Biochemist: The target is the putative Se/S carrier protein-like domain-containing protein from Clostridium, possibly one domain of it: MEQTNYYILFPSHTEGMKMDSLLSKNKIKHTIVPTPRELSKSCGICIMYNKSDESIIRKLIKDNEIKISGLHSLTKTIKSFYT

The starting nanobody, numbered sequentially like the target, is: QVKLEESGGGLVQAGGSLRLSCAASERADRIVLTAWFRQAPGAEREFVAVIFWSSGLAYYADSVKGRFTISRDNAKVTVYLQMNNLKREDTAVYFCAVRVRDPSDSRYALTKYWGQGTQVTVSS

In silico complex, binder last:
Amino acid sequence: MEQTNYYILFPSHTEGMKMDSLLSKNKIKHTIVPTPRELSKSCGICIMYNKSDESIIRKLIKDNEIKISGLHSLTKTIKSFYT
Amino acid sequence: QVKLEESGGGLVQAGGSLRLSCAASERADRIVLTAWFRQAPGAEREFVAVIFWSSGLAYYADSVKGRFTISRDNAKVTVYLQMNNLKREDTAVYFCAVRVRDPSDSRYALTKYWGQGTQVTVSS
Repeated sequence: MEQTNYYILFPSHTEGMKMDSLLSKNKIKHTIVPTPRELSKSCGICIMYNKSDESIIRKLIKDNEIKISGLHSLTKTIKSFYT
Repeated sequence: QVKLEESGGGLVQAGGSLRLSCAASERADRIVLTAWFRQAPGAEREFVAVIFWSSGLAYYADSVKGRFTISRDNAKVTVYLQMNNLKREDTAVYFCAVRVRDPSDSRYALTKYWGQGTQVTVSS
């Protein structure tokens, strides 16, 4: 079974923590995680979010001028299959 | 509700050191991360440092990197901020905050709790 996780990447830890506060204020489910090694070309933290919230997340990023490095996804393959 | 008790603030000479503590009333395995923020008079609260409880990985704002160290003690459910080579610019109220796992969805840590703050004053 495959599981896809969705991430917001940031150019700095400060921008990541700003986004964390914004999502909390707007009651959007998320968590701060260490940036997965597969995506690690920016700062060491990123935010994991629910895909169904992506459109509101993009609006919040735009409306609040949050600096991001991008929205990315990772799909876990064989290990998730056995759980 | 999670209670946070900050301690260790005070008055210190520039170049000196302080160690802040943030003790939590929650189980360590339910805490995703603990972070320190600071707020100087007339400024917005700014990020200082964060530690993830499960991995022990830590990250810092550029302005404190190399001078501050965040660490955790699982047994005491306490996070420390060791602040060395303090500068006048470090004068602020320091707040700890924790993100706690949502019981209905362990993947996301929606709930955030703040401490009351502890004053750090660096004199010249």

Structural biologist: Every structure and binding outcome here comes from computation rather than experiment.

Biochemist: The binder's Phe52, in CDR2, rests against the target's Ile32, Val33, Pro34 and Ile45. How would Phe52→Val fare?

Structural biologist: It is predicted to bind far worse than the start, with no reliable pose. Valine is probably too short to cover that hydrophobic patch.

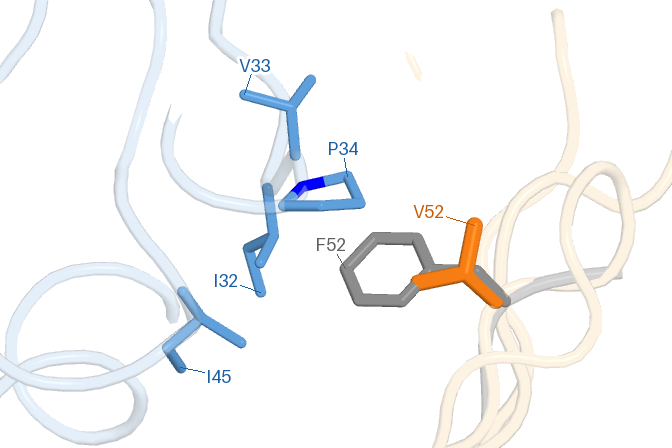
Phe52→Val, overlaid on the earlier pose near Ile32, Val33, Pro34 and Ile45, with the old side chain gray, the new orange and target residues blue. Each close-up shows one of several predicted models, with close polar atoms joined by dashes; a bond that most other predictions lack is treated as absent in the text.

Biochemist: Leu57 in CDR2 touches the target's Pro34, while Arg107 in CDR3 grazes its Gln3, Asn5, Thr31 and Met48. What does Leu57→Phe + Arg107→Lys do to affinity?

Structural biologist: The computed effect is strongly negative, and the binding geometry becomes uncertain. This pair alone cannot show which change is responsible.

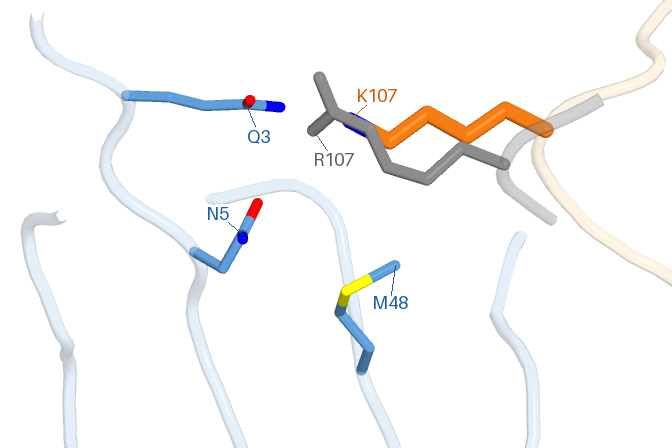
Arg107→Lys near the target's Gln3, Asn5 and Met48.

Biochemist: Tyr108 in CDR3 lies against the target's Lys29, His30, Met48, Tyr49 and Asn50, and hydrogen-bonds to Tyr49's backbone. How does Tyr108→Gln compare?

Structural biologist: It falls far short in predicted affinity, without a dependable pose. Glutamine can hydrogen-bond, but presumably cannot replace the ring's broad packing surface.

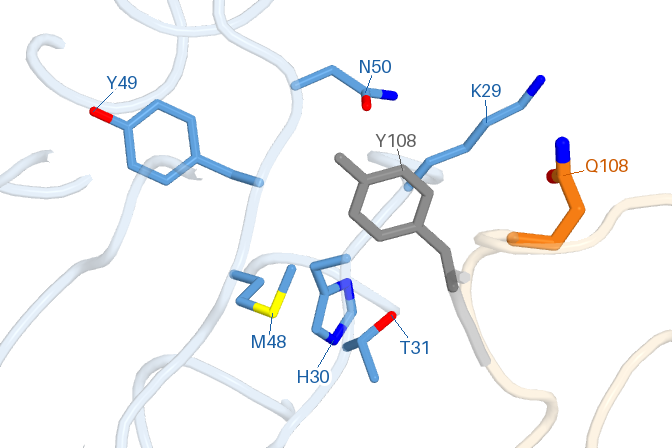
Tyr108→Gln with the target's Lys29, His30, Met48 and Tyr49.

Biochemist: Arg99 in CDR3 forms a salt bridge with the target's Asp20 and hydrogen-bonds to its Ser24 and His30. Suppose the binder carries Arg99→Leu + Arg107→Tyr, also replacing the lightly touching arginine?

Structural biologist: Binding is expected to be much weaker, and no convincing pose emerges. Leucine cannot make those polar bonds, a plausible cause, though the tyrosine may contribute.

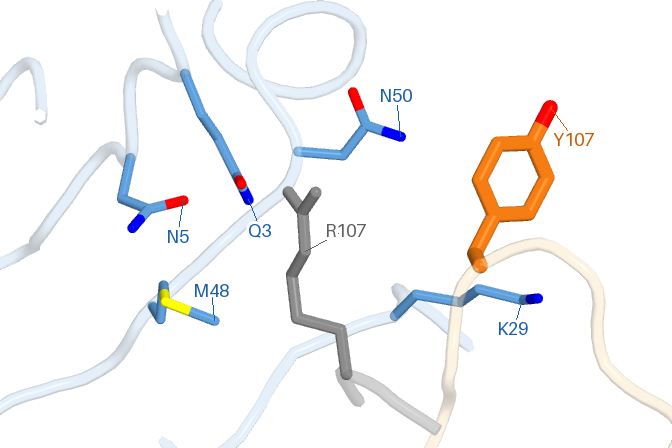
Arg107→Tyr, overlaid on the earlier pose near the target's Gln3, Asn5 and Met48.

Biochemist: Back at Phe52, on the target's patch around Pro34, what is the effect of Phe52→Met?

Structural biologist: Strongly negative in the prediction, with no settled placement. Methionine is long and hydrophobic, so reach alone seems insufficient.

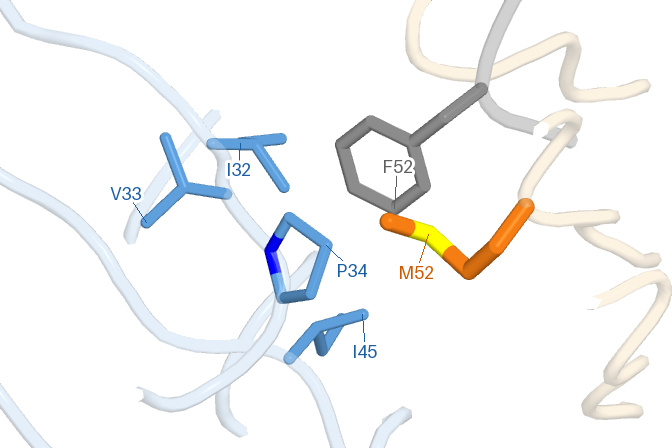
Phe52→Met with the target's Ile32, Val33, Pro34 and Ile45.

Biochemist: How does Phe52→Leu compare on that patch?

Structural biologist: Its modelled binding falls well short, again without a trustworthy pose. Together, these replacements suggest the patch favors a flat aromatic ring.

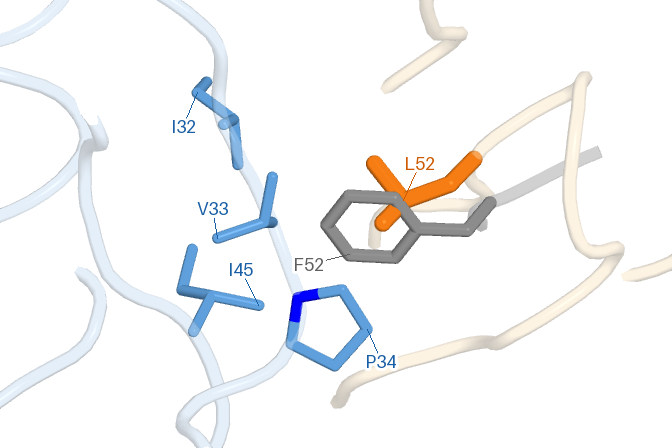
Phe52→Leu with the target's Ile32, Val33, Pro34 and Ile45.

Biochemist: Lys112 in CDR3 also forms a salt bridge with the target's Asp20. How would Lys112→Arg fare?

Structural biologist: It is predicted to bind better and becomes the best design so far. The bridge persists, although the binder's Tyr108 loses contact with the target's Tyr49 and Asn50. Arginine's guanidinium group may engage the carboxylate more favorably.

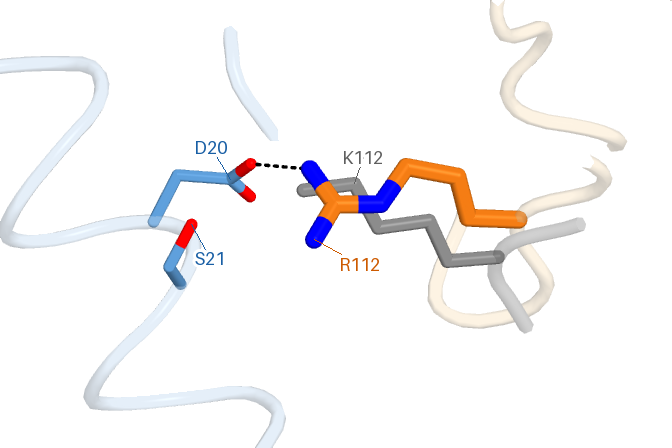
Lys112→Arg beside the target's Asp20 and Ser21.

Biochemist: Arg99 now bonds to the target's Asp20 and Ser24, and Leu110 in CDR3 leans on its Lys29 and His30. What effect has Arg99→Lys + Leu110→Gln?

Structural biologist: Negative for predicted affinity, so neither is kept. Lysine retains the salt bridge and touches the target's Asp20 and Ile32, but loses Ser24. Glutamine shifts to the target's Thr31. Either could be costly.

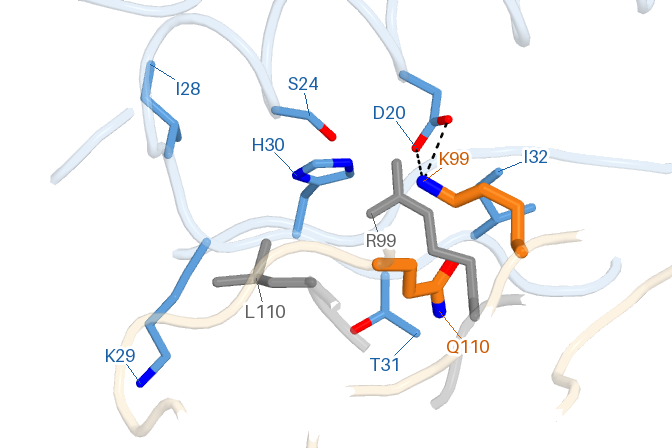
Arg99→Lys + Leu110→Gln with the target's Asp20, Ser24, Lys29, His30, Thr31 and Ile32.

Biochemist: The binder's Asp29, in CDR1, has no steady target contact, and Arg107 now hydrogen-bonds to the target's Asn5. How does Asp29→Ser + Arg107→Pro compare?

Structural biologist: It outperforms the best design so far in the prediction, and both changes carry forward. Serine makes no lasting contact either, proline settles against the target's Met48, and Tyr108 regains the target's Tyr49. Proline may stiffen the loop usefully, but the credit cannot be divided.

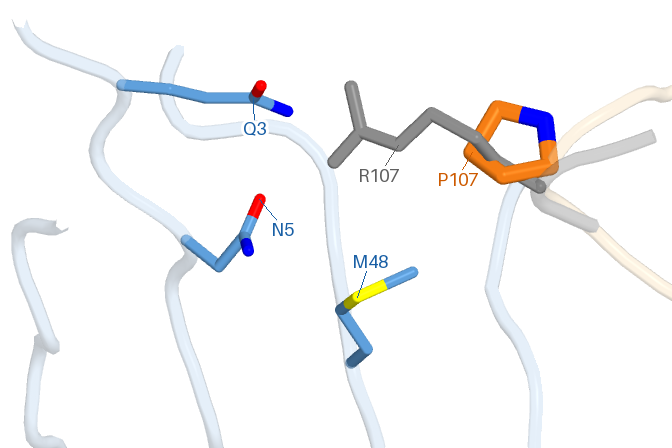
Arg107→Pro near the target's Gln3, Asn5 and Met48.

Biochemist: Leu57 still touches the target's Pro34. How would Leu57→Phe fare alone?

Structural biologist: Far worse, by prediction, with no reliable pose. The larger ring may crowd this spot, which could also explain the earlier pair containing it.

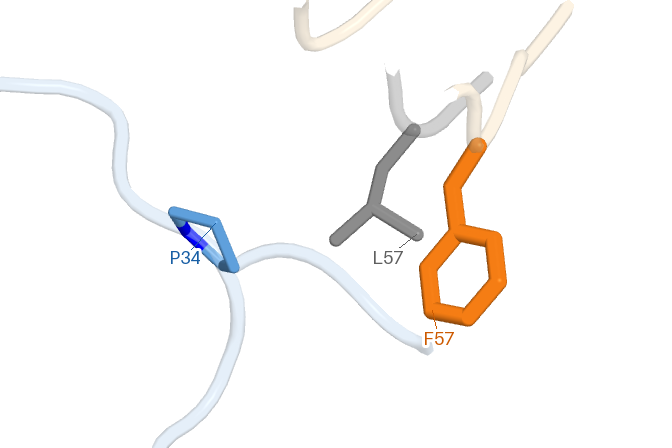
Leu57→Phe beside the target's Pro34.

Biochemist: Leu110 currently rests on the target's Lys29. What is the effect of Leu110→Gln alone?

Structural biologist: Sharply negative in the model, leaving the pose unresolved. Leucine probably packs along the lysine's hydrocarbon stem, a job less suited to a polar amide.

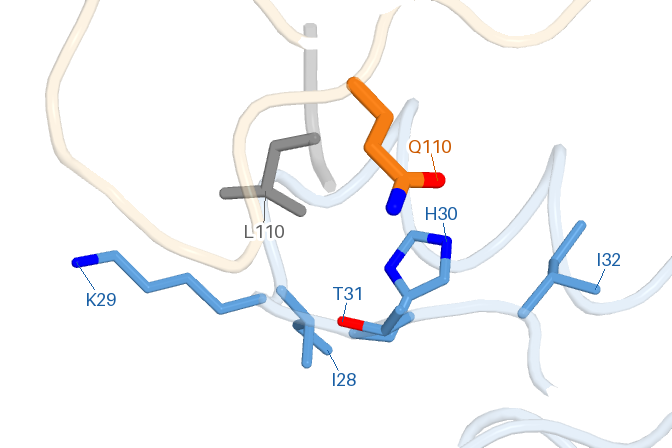
Leu110→Gln near the target's Lys29, His30 and Thr31.

Biochemist: Tyr59 in CDR2 contacts the target's His13, Gly44 and Ile45, hydrogen-bonding to Gly44's backbone. Tyr108 again spans its site from Lys29 to Asn50. How does Tyr59→Asn + Tyr108→Ala compare?

Structural biologist: Predicted binding falls far short, and no credible pose remains. Both changes remove a well-packed ring. Given the glutamine result, losing Tyr108 might suffice, so Tyr59's own importance stays uncertain.

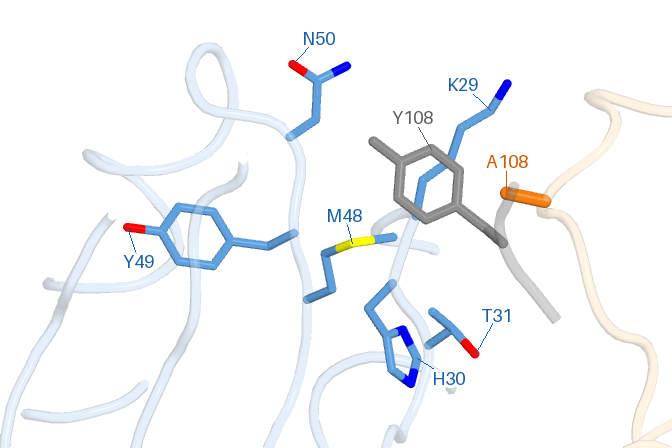
Tyr108→Ala, overlaid on the earlier pose near the target's Lys29, His30, Met48 and Tyr49.

Biochemist: With Arg99 bonded to the target's Asp20 and Ser24, how would Arg99→Lys fare alone?

Structural biologist: It is expected to bind much more weakly. The salt bridge survives, but the Ser24 bond goes, and the binder's Pro107 leaves the target's Met48. Charge alone seems insufficient, perhaps because arginine can reach both partners at once.

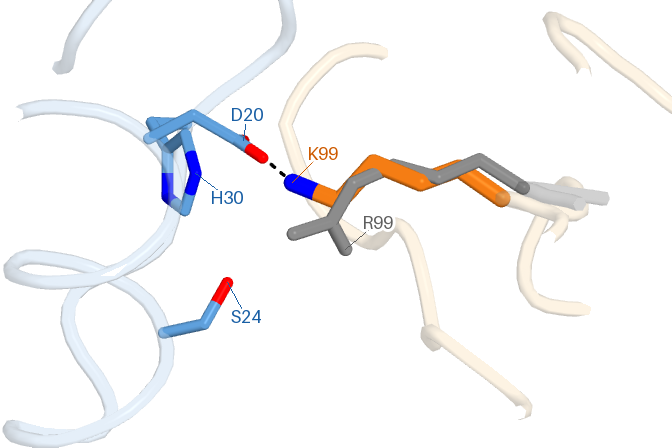
Arg99→Lys with the target's Asp20, Ser24 and His30.

Biochemist: Leu33 in CDR1 sits against the target's Ile32. What does Leu33→Ile do?

Structural biologist: The predicted effect is positive, making this the best design so far. Isoleucine only brushes the target's Met17 and Ile32. Elsewhere, Arg112 gains a hydrogen bond to the target's Ser21, while Leu57 leaves its Pro34. The local contacts don't explain the gain; the binder may sit slightly differently.

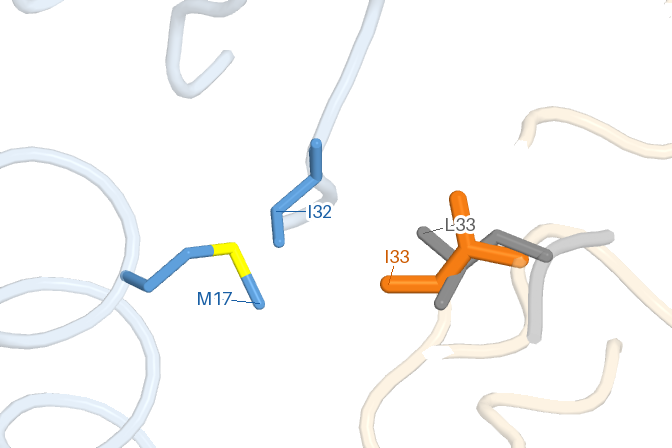
Leu33→Ile near the target's Met17 and Ile32.

Biochemist: In this design, Leu110 touches the target's Lys29 and His30. How does Leu110→Gln compare here?

Structural biologist: It falls far short in computed affinity. Glutamine touches and hydrogen-bonds to the target's Thr31, which Tyr108 also meets, and Leu57 regains Pro34. But Ala109 loses its backbone hydrogen bond with the target's His30, Pro107 leaves Met48, and Tyr108 leaves Tyr49. Leucine apparently helps keep CDR3 seated.

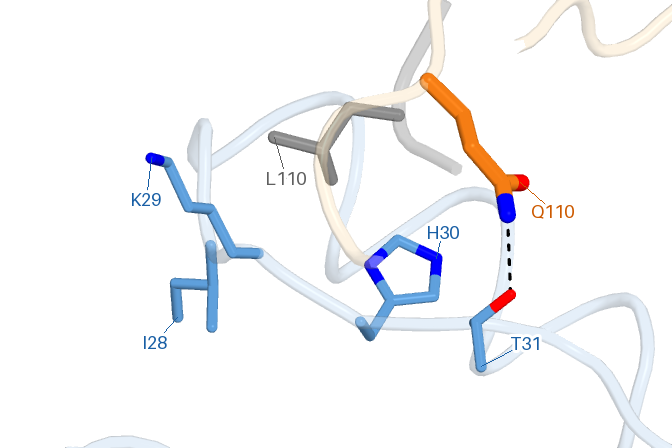
Leu110→Gln with the target's Lys29, His30 and Thr31.

Biochemist: Arg99 still links the target's Asp20 and Ser24. How would Arg99→Tyr fare?

Structural biologist: It is predicted to bind far worse. Tyrosine hydrogen-bonds to Asp20 and packs against it and the target's Ile32, but the salt bridge and Ser24 bond disappear. CDR3 also rearranges, with Tyr108 gaining a backbone bond to the target's Thr31 while leaving its Lys29 and Tyr49. The new contacts seemingly cannot replace arginine's.

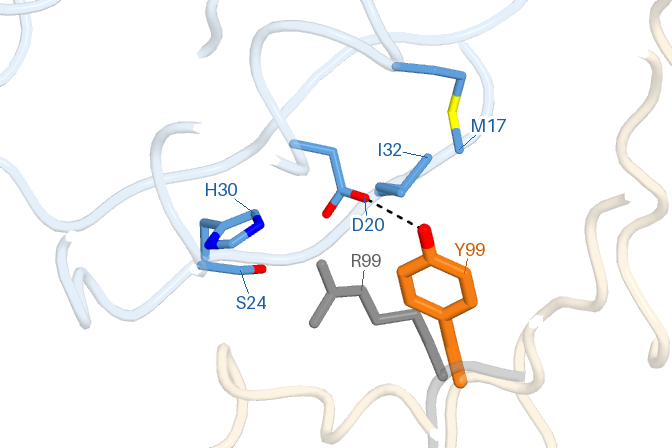
Arg99→Tyr with the target's Asp20, Ser24 and Ile32.

Biochemist: Which design is best overall?

Structural biologist: The one carrying Asp29→Ser + Leu33→Ile + Arg107→Pro + Lys112→Arg. It is predicted to bind far better than the start, with moderate confidence in the interface. Its sequence is: QVKLEESGGGLVQAGGSLRLSCAASERASRIVITAWFRQAPGAEREFVAVIFWSSGLAYYADSVKGRFTISRDNAKVTVYLQMNNLKREDTAVYFCAVRVRDPSDSPYALTRYWGQGTQVTVSS

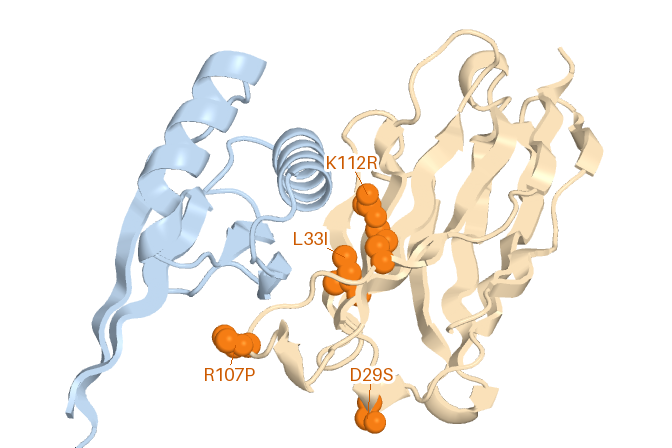
The final complex, target pale blue and binder pale orange, with side chains that differ from the start as orange spheres.

Biochemist: What does this target want from a binder?

Structural biologist: The predictions favor aromatic rings at binder position 52, over the target's Ile32, Val33, Pro34 and Ile45, and at 108, against its Lys29, His30, Met48, Tyr49 and Asn50. They favor arginines at 99 and 112, sharing the target's Asp20 and bonding to Ser24 and Ser21 respectively. Hydrophobic Leu110 belongs beside Ala109's backbone bond to the target's His30.

Isoleucine is preferred over leucine at 33, and Pro107 is favored at least together with Ser29. The binder's Tyr59 and framework Phe47 pack around the target's His13, and Tyr60's backbone bonds to it, though their individual worth is untested.

The predictions argue against aliphatic replacements at 52, losing the ring at 108, phenylalanine at 57, glutamine at 110, and replacing Arg99, even with lysine.